Engineer: The site mixes acidic and greasy side chains along a helix, beside a strand and loop with exposed backbone. How does a binder cover the grease without leaving charges and backbone groups unpartnered? The target is ribonuclease Z from a Flavobacteriales bacterium, possibly just one domain of it.

Target sequence: MKCTKTSSATIVEPKKQSITEIFTDFKIIYDDIATNNIILNLSHLENINNKNLSLFSKLIKKHKKNKKSFVLIVNETYLNKLSDEITAAPTLTEAKDLVEMEEIERDLGF

Starting nanobody: QVQLQESGGGLVQPGGSLRLSCAASGTIYRLYNMGWYRQAPGKERELVASIKGYQKINYAESVEGRFTISRDNVKNTLYLQMNSLKPEDTAMYYCRDELLGSWGQGTQVTVSS

In silico complex, binder last:
Amino acid sequence: MKCTKTSSATIVEPKKQSITEIFTDFKIIYDDIATNNIILNLSHLENINNKNLSLFSKLIKKHKKNKKSFVLIVNETYLNKLSDEITAAPTLTEAKDLVEMEEIERDLGF
Amino acid sequence: QVQLQESGGGLVQPGGSLRLSCAASGTIYRLYNMGWYRQAPGKERELVASIKGYQKINYAESVEGRFTISRDNVKNTLYLQMNSLKPEDTAMYYCRDELLGSWGQGTQVTVSS
């Protein structure tokens, strides 16, 4: 699981693994990146839905409560199925845009 | 600040269709949190449709199933496809950047026989 630090976020690039294996590895590293905005790249996974993403729900809620962004990269074909509690984008460029917009919203006190 | 310019309004008969466009200038990223509003003569401006991020879309009850909001990030343009138009849809239509509070100048839609 590769992590790339940028000025705006830590970009997490899982290997070609199942979502359960990705979640297991992600938990191991979470404390090291918990103070950063996070972009988790799941764009290679098929059949993304609310059920299989529920593994991440507790960490996503915790991370957002600490006023940091948690954005998933998910293939465009699955985006319209995701609940409002999941913030997702179809590409890395658009995920970085969401992080920036969420920081602007937080800075404005919304 | 983003500049917003609406187009695509006009005169149409009941049951007809129009597609409104809202061209945003300044940046390709500023369509994150957008809305379409309308204001009929003598009425207050009301939300018609909104889009936030890549998955959160909402419609006013009066237009649901007839109108579709969308955007094209390559063209930096927000759209409102309006089908099955009714006389009560007659209004000035505005796009808005909800994050920055910026409004376009509006485009008139008139539905009459």

Analyst: Every structure and binding outcome here is computed, not measured. Numbering runs sequentially along each chain, without an antibody scheme, and replacements are always in the binder.

Engineer: Round 1 is R30->N/Y32->L/Y54->A. In CDR1, R30 grazes target E100 and M101, and Y32 lies against L98, M101 and E105. In CDR2, Y54 covers target A89, P90, E94 and L98. Does predicted binding improve on the start?

Analyst: No, it declines, and the variant has no reliable placement. Removing two rings probably uncovers nonpolar surface, though the replacements cannot be judged separately.

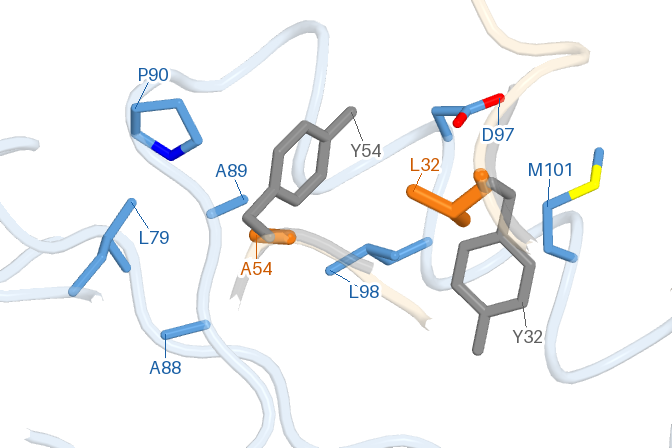
Y54->A and Y32->L laid onto the earlier pose near target P90, L98 and M101, with old side chains gray, new ones orange and target residues blue. Only one of the repeated predictions is pictured each time, with dashes for its possible hydrogen bonds; the text goes by what most predictions agree on, which may be fewer bonds.

Engineer: Round 2 is N33->E/Y54->Q. N33 in CDR1 only brushes target E105, and Y54 covers the patch around P90. Favourable or unfavourable?

Analyst: Unfavourable, by prediction, with the pose uncertain. Glutamate may repel target E105, and glutamine lacks the ring's broad face.

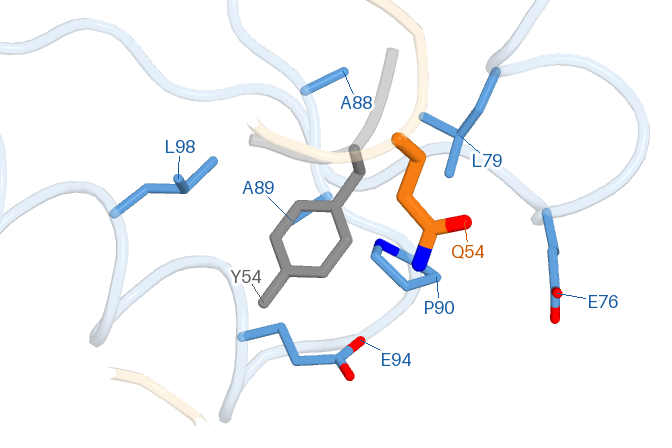
Y54->Q laid onto the earlier pose near target A89, P90, E94 and L98.

Engineer: Round 3 is Y29->F/Y32->F. Y29 in CDR1 has no lasting partner, while Y32 meets target L98, M101 and E105. Is the effect on affinity positive, negative or null?

Analyst: Negative in the model, which finds no dependable pose. Both rings lose only their hydroxyl, so one of those groups may matter.

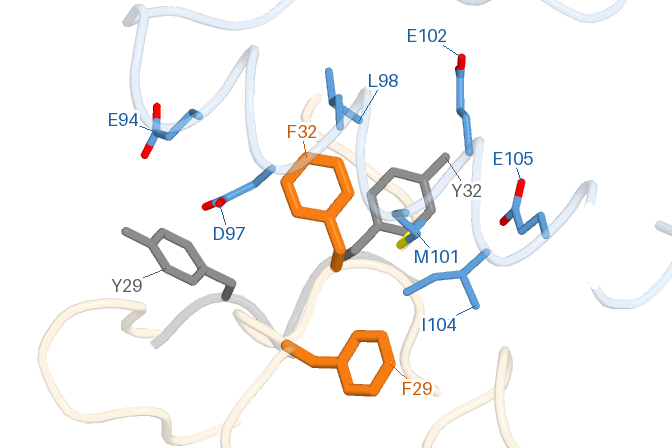
Y32->F and Y29->F near target D97, L98, M101 and E105.

Engineer: Round 4 is Y29->F alone, at that same unpartnered position. I claim it binds about as well as the running best. True or false?

Analyst: True as predicted, though the placement is doubtful. That points to Y32->F as the likelier cost in round 3, perhaps because a hydroxyl suits the acidic helix.

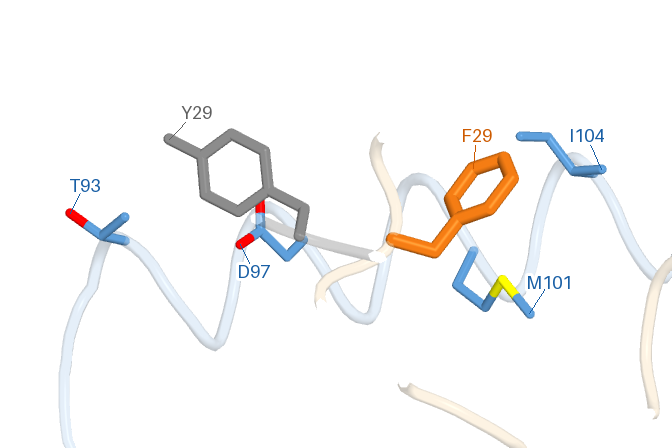
Y29->F near target T93, D97, M101 and I104.

Engineer: Round 5 is Y32->W/Y54->W/Q55->L. The tyrosines flank target L98, and Q55 in CDR2 hydrogen-bonds to the backbone of target S83, I86 and A88. Does binding improve?

Analyst: No, it is expected to weaken, and no pose is convincing. Leucine's side chain cannot make those bonds, and the tryptophans may be too bulky.

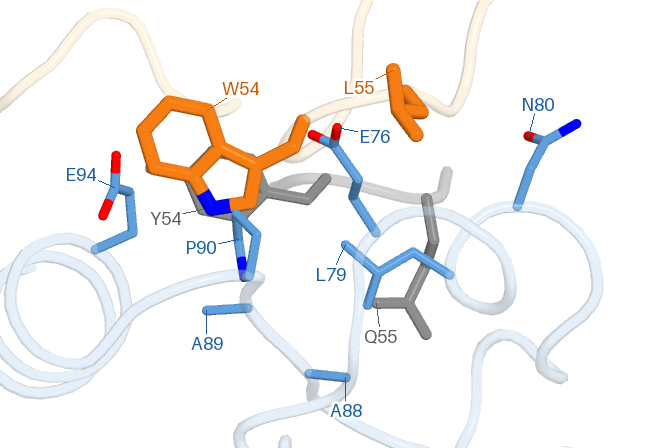
Y54->W and Q55->L near target L79, A88, P90 and E94.

Engineer: Round 6 is Y32->L/G53->D. Y32 rests on the target helix, and G53 in CDR2 just reaches its L98. Favourable or unfavourable?

Analyst: Predicted unfavourable, without a trustworthy pose. Aspartate may crowd a nonpolar spot on an acidic surface, while leucine gives up both ring and hydroxyl.

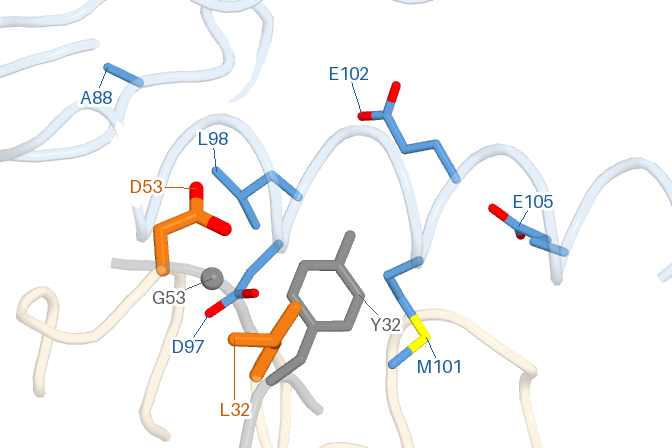
Y32->L and G53->D near target L98, M101, E102 and E105.

Engineer: Round 7 is Y29->E/Y32->I/L99->F. Y29 is unpartnered, Y32 lies on the helix, and L99 in CDR3 leans on target E105 and L108. Positive, negative or null?

Analyst: The computed effect is negative, and the placement is unresolved. Added negative charge or poorer fit could be responsible. The start remains the running best.

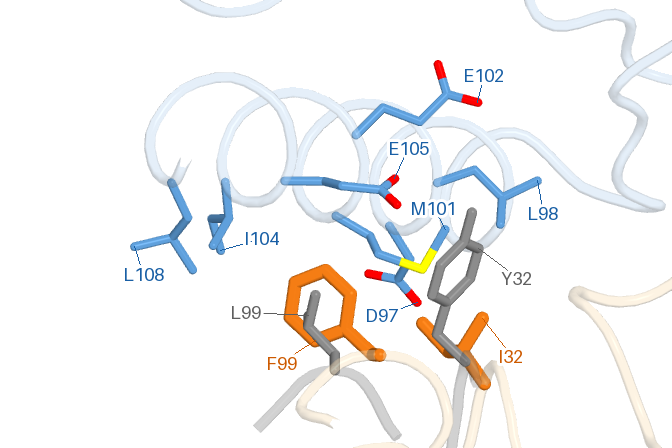
L99->F and Y32->I near target L98, M101, E105 and L108.

Engineer: Round 8 is N58->H/L100->Y, in CDR2 and CDR3. Neither old residue holds a consistent contact. I claim binding stays about equal.

Analyst: False; the variant is predicted to bind better and becomes the running best. H58 hydrogen-bonds to target D84, and Y100 settles against target L108. Extending the interface at both ends probably helps, though the credit cannot be divided.

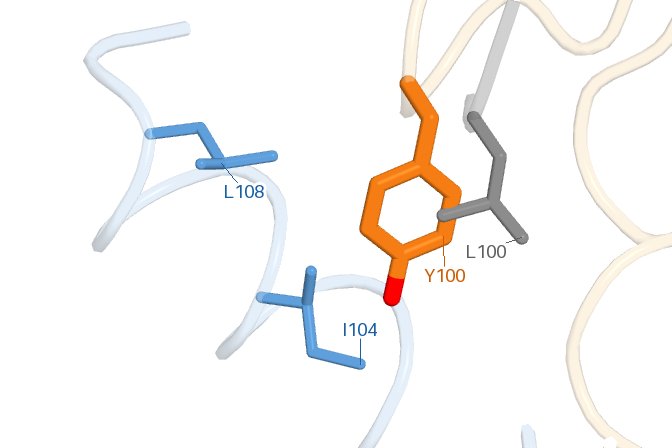
L100->Y beside target I104 and L108.

Engineer: Round 9 is Y29->S. In the running best, Y29 skims target M101. Does binding improve?

Analyst: Yes, predicted binding improves, and S29 is carried forward. Serine makes no persistent contact, so the contacts leave the gain unexplained.

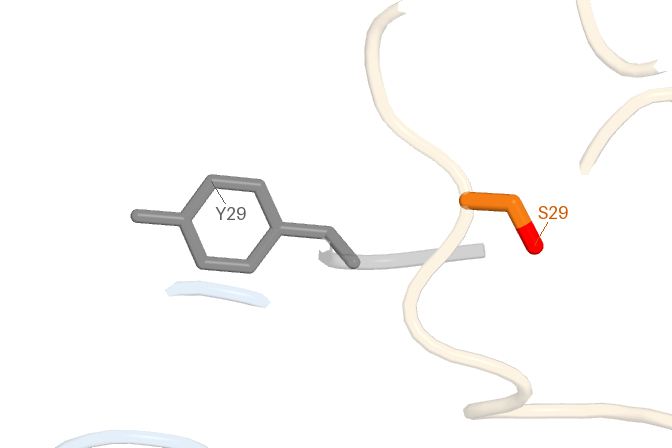
Y29->S with the old binder laid onto the new pose and no target residue close enough to draw.

Engineer: Round 10 is Q55->N. Q55 now touches target L79 and hydrogen-bonds to the backbone of I86. Favourable or unfavourable?

Analyst: Favourable in the prediction, so N55 stays. It keeps both contacts and adds a bond to the backbone of target A88, while binder K56 gains contact with target T87. The shorter amide plausibly lets CDR2 sit closer to the strand.

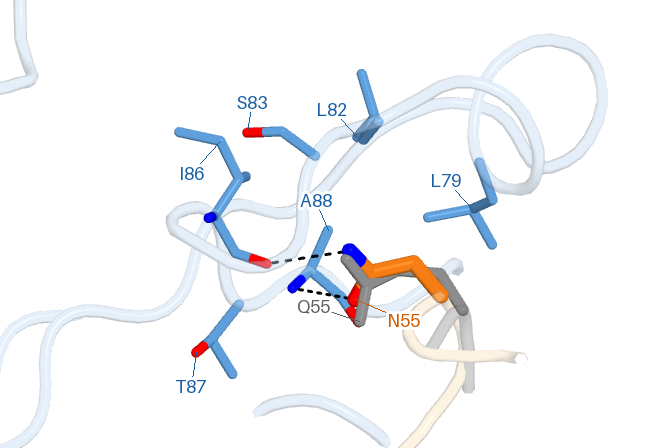
Q55->N near target L79, I86, T87 and A88.

Engineer: Round 11 is Y54->H. Y54 still covers target A89, P90, E94 and L98. Positive, negative or null?

Analyst: Strongly negative by prediction, with no credible pose. This replacement stands alone, and suggests that a smaller, more polar ring poorly suits this largely nonpolar patch.

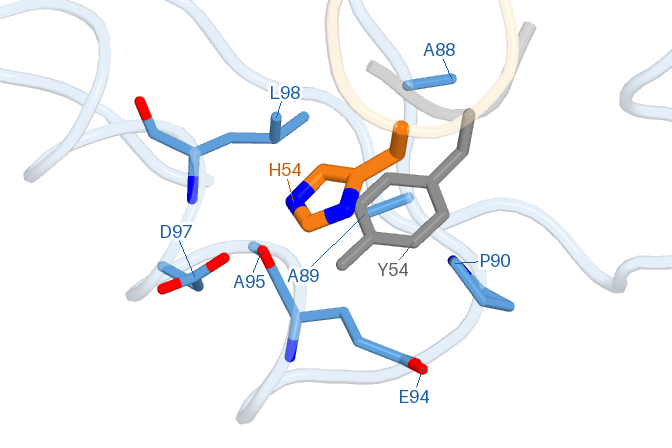
Y54->H laid onto the earlier pose near target A89, P90, E94 and L98.

Engineer: Round 12 is K52->R/L99->V. K52 in CDR2 forms a salt bridge with target E105, and L99 contacts E105, L108 and F110. I claim binding stays about equal.

Analyst: False; the variant is expected to bind worse. R52 keeps the bridge, but V99 meets target M101 and E105, leaving L108 and F110. Binder N33 gains a hydrogen bond to target E105 as Y32 loses its own. The lost nonpolar contact may be the cost.

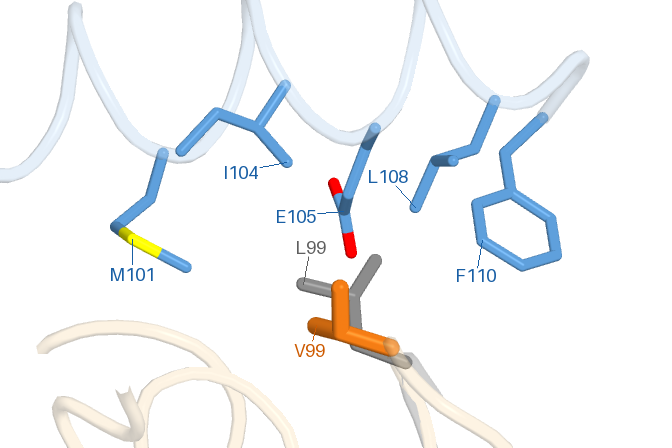
L99->V near target M101, E105, L108 and F110.

Engineer: Round 13 is Y32->E/Y54->G. Y32 lies on target L98 and M101 and bonds to E105, while Y54 covers the P90 patch. Does binding improve?

Analyst: No, predicted binding falls sharply, and the pose is indeterminate. Glycine presumably leaves the patch bare, while glutamate brings negative charge to an acidic helix.

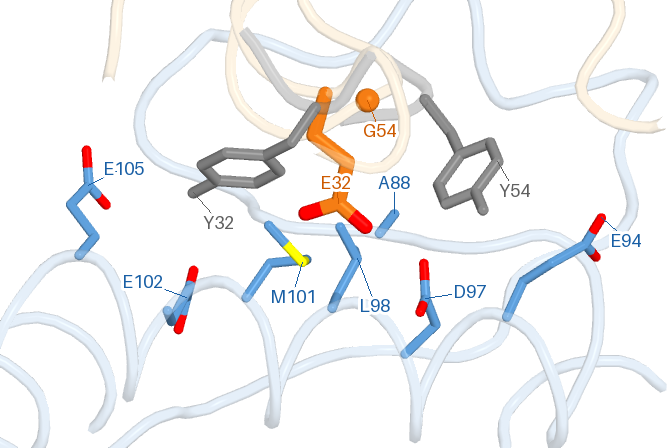
Y32->E and Y54->G laid onto the earlier pose near target E94, L98, M101 and E105.

Engineer: Round 14 is R30->N/Y32->I. R30 now forms a salt bridge with target D97 and touches M101, and Y32 has those same helix contacts. Favourable or unfavourable?

Analyst: Unfavourable as modelled. N30 hardly reaches target D97, and I32 contacts D97, L98 and M101 without a hydrogen bond. Binder N33 bonds to target E105, K52 meets M101, and L99 trades L108 for I104. These shifts apparently fail to repay the lost polar pairings.

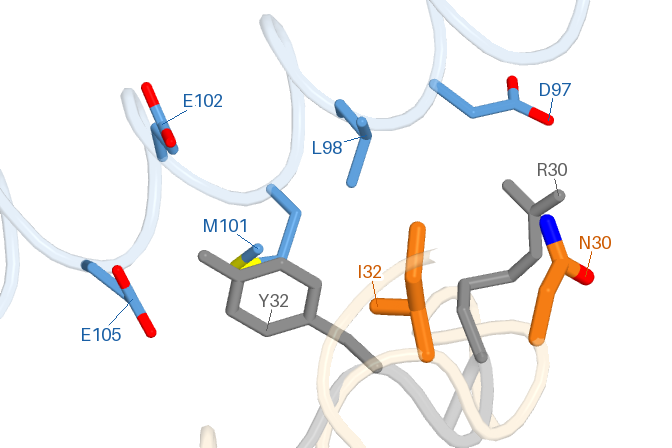
Y32->I and R30->N near target D97, L98, M101 and E105.

Engineer: Round 15 is K52->R/Y54->F/L99->V. K52 pairs with target E105, Y54 covers the P90 patch, and L99 touches target E105, L108 and F110. Positive, negative or null?

Analyst: Positive by prediction, and all three are carried forward. R52 bridges target E102 and E105, F54 keeps the tyrosine's partners, and V99 contacts target M101, I104 and E105. Binder Y32 moves its hydrogen bond to target D97, N33 bonds to E105, and both R30 and Y32 release M101.

Only Y54->F separates this from round 12, so it makes the difference in this background. Shedding the hydroxyl may let the ring seat better without burying a polar group.

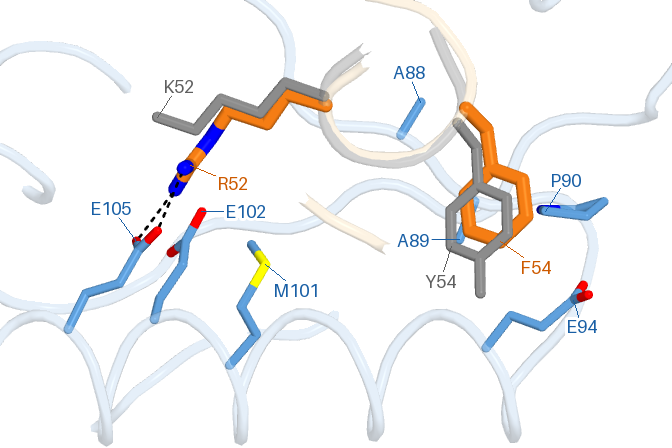
Y54->F and K52->R near target P90, E94, E102 and E105.

Engineer: Round 16 is Y32->Q/F54->Y. Y32 bonds to target D97 and lies against it and L98, while F54 covers the P90 patch. I claim binding stays about equal.

Analyst: False; predicted binding is worse. Q32 touches target L98 and M101 but loses the D97 bond, and Y54 keeps the same partners. Either the lost bond or the restored hydroxyl at 54 could contribute.

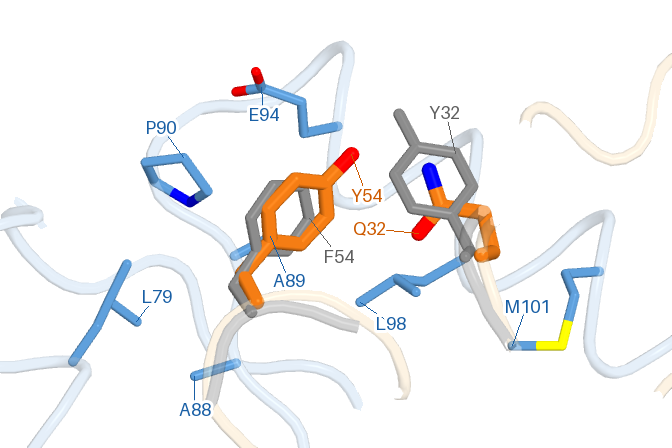
F54->Y and Y32->Q near target P90, E94, L98 and M101.

Engineer: Round 17 is Y32->R/F54->R. The old rings flank target L98, with Y32 bonded to D97 and F54 over P90. Does binding improve?

Analyst: No, it is predicted to be far worse, and the pose changes. R32 bonds to the backbone of target L79, S83 and I86 and pairs with D84, while R54 pairs with target E85. The new salt bridges apparently cannot replace aromatic cover of the nonpolar surface.

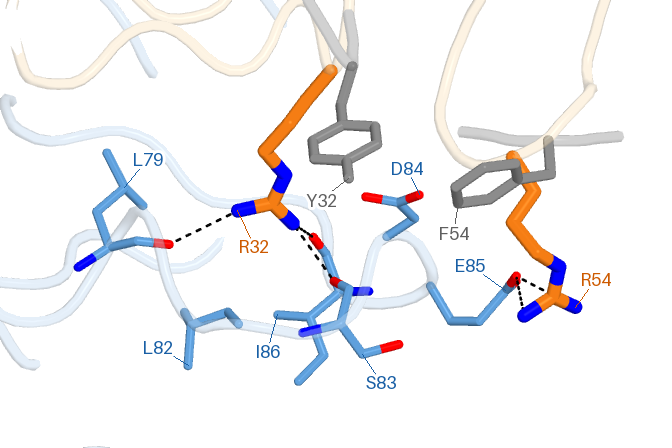
Y32->R and F54->R near target L79, S83, D84, E85 and I86, with the old binder laid onto the new pose.

Engineer: Which design is best overall?

Analyst: The round 15 design, carrying Y29->S/K52->R/Y54->F/Q55->N/N58->H/L99->V/L100->Y. It is predicted to bind far better than the start, with a confidently modelled interface.

Final sequence: QVQLQESGGGLVQPGGSLRLSCAASGTISRLYNMGWYRQAPGKERELVASIRGFNKIHYAESVEGRFTISRDNVKNTLYLQMNSLKPEDTAMYYCRDEVYGSWGQGTQVTVSS

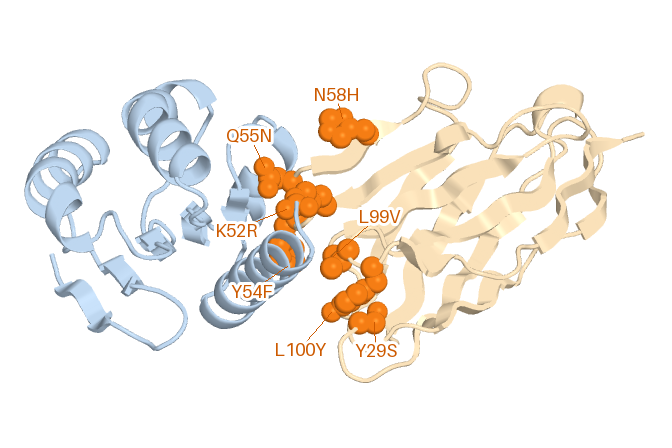
The whole final complex, with the target pale blue, the binder pale orange and side chains that differ from the start as orange spheres.

Engineer: What does this target want from a binder?

Analyst: The predictions favor two rings around target L98: phenylalanine at binder 54 over A89 and P90, and tyrosine at 32, whose hydroxyl can reach an acid. Every variant replacing Y32 fares worse, although none changes it alone.

Around that core, they favor partners for the target's acids: R30 for D97, R52 for E102 and E105, N33 for E105, and H58 for D84. A short amide at binder 55 suits the backbone of target S83, I86 and A88. Binder K56 bonds to target D84's backbone and T87, despite lying near the like charge of K64. In CDR3, V99 and Y100 together cover target M101, I104 and L108, though valine is supported only alongside R52 and F54. Serine is preferred at binder 29, outside the interface.

The predictions argue against small, polar or charged substitutes for F54 and, less cleanly, against adding acids near the helix or trading the rings for arginines, even when new salt bridges appear.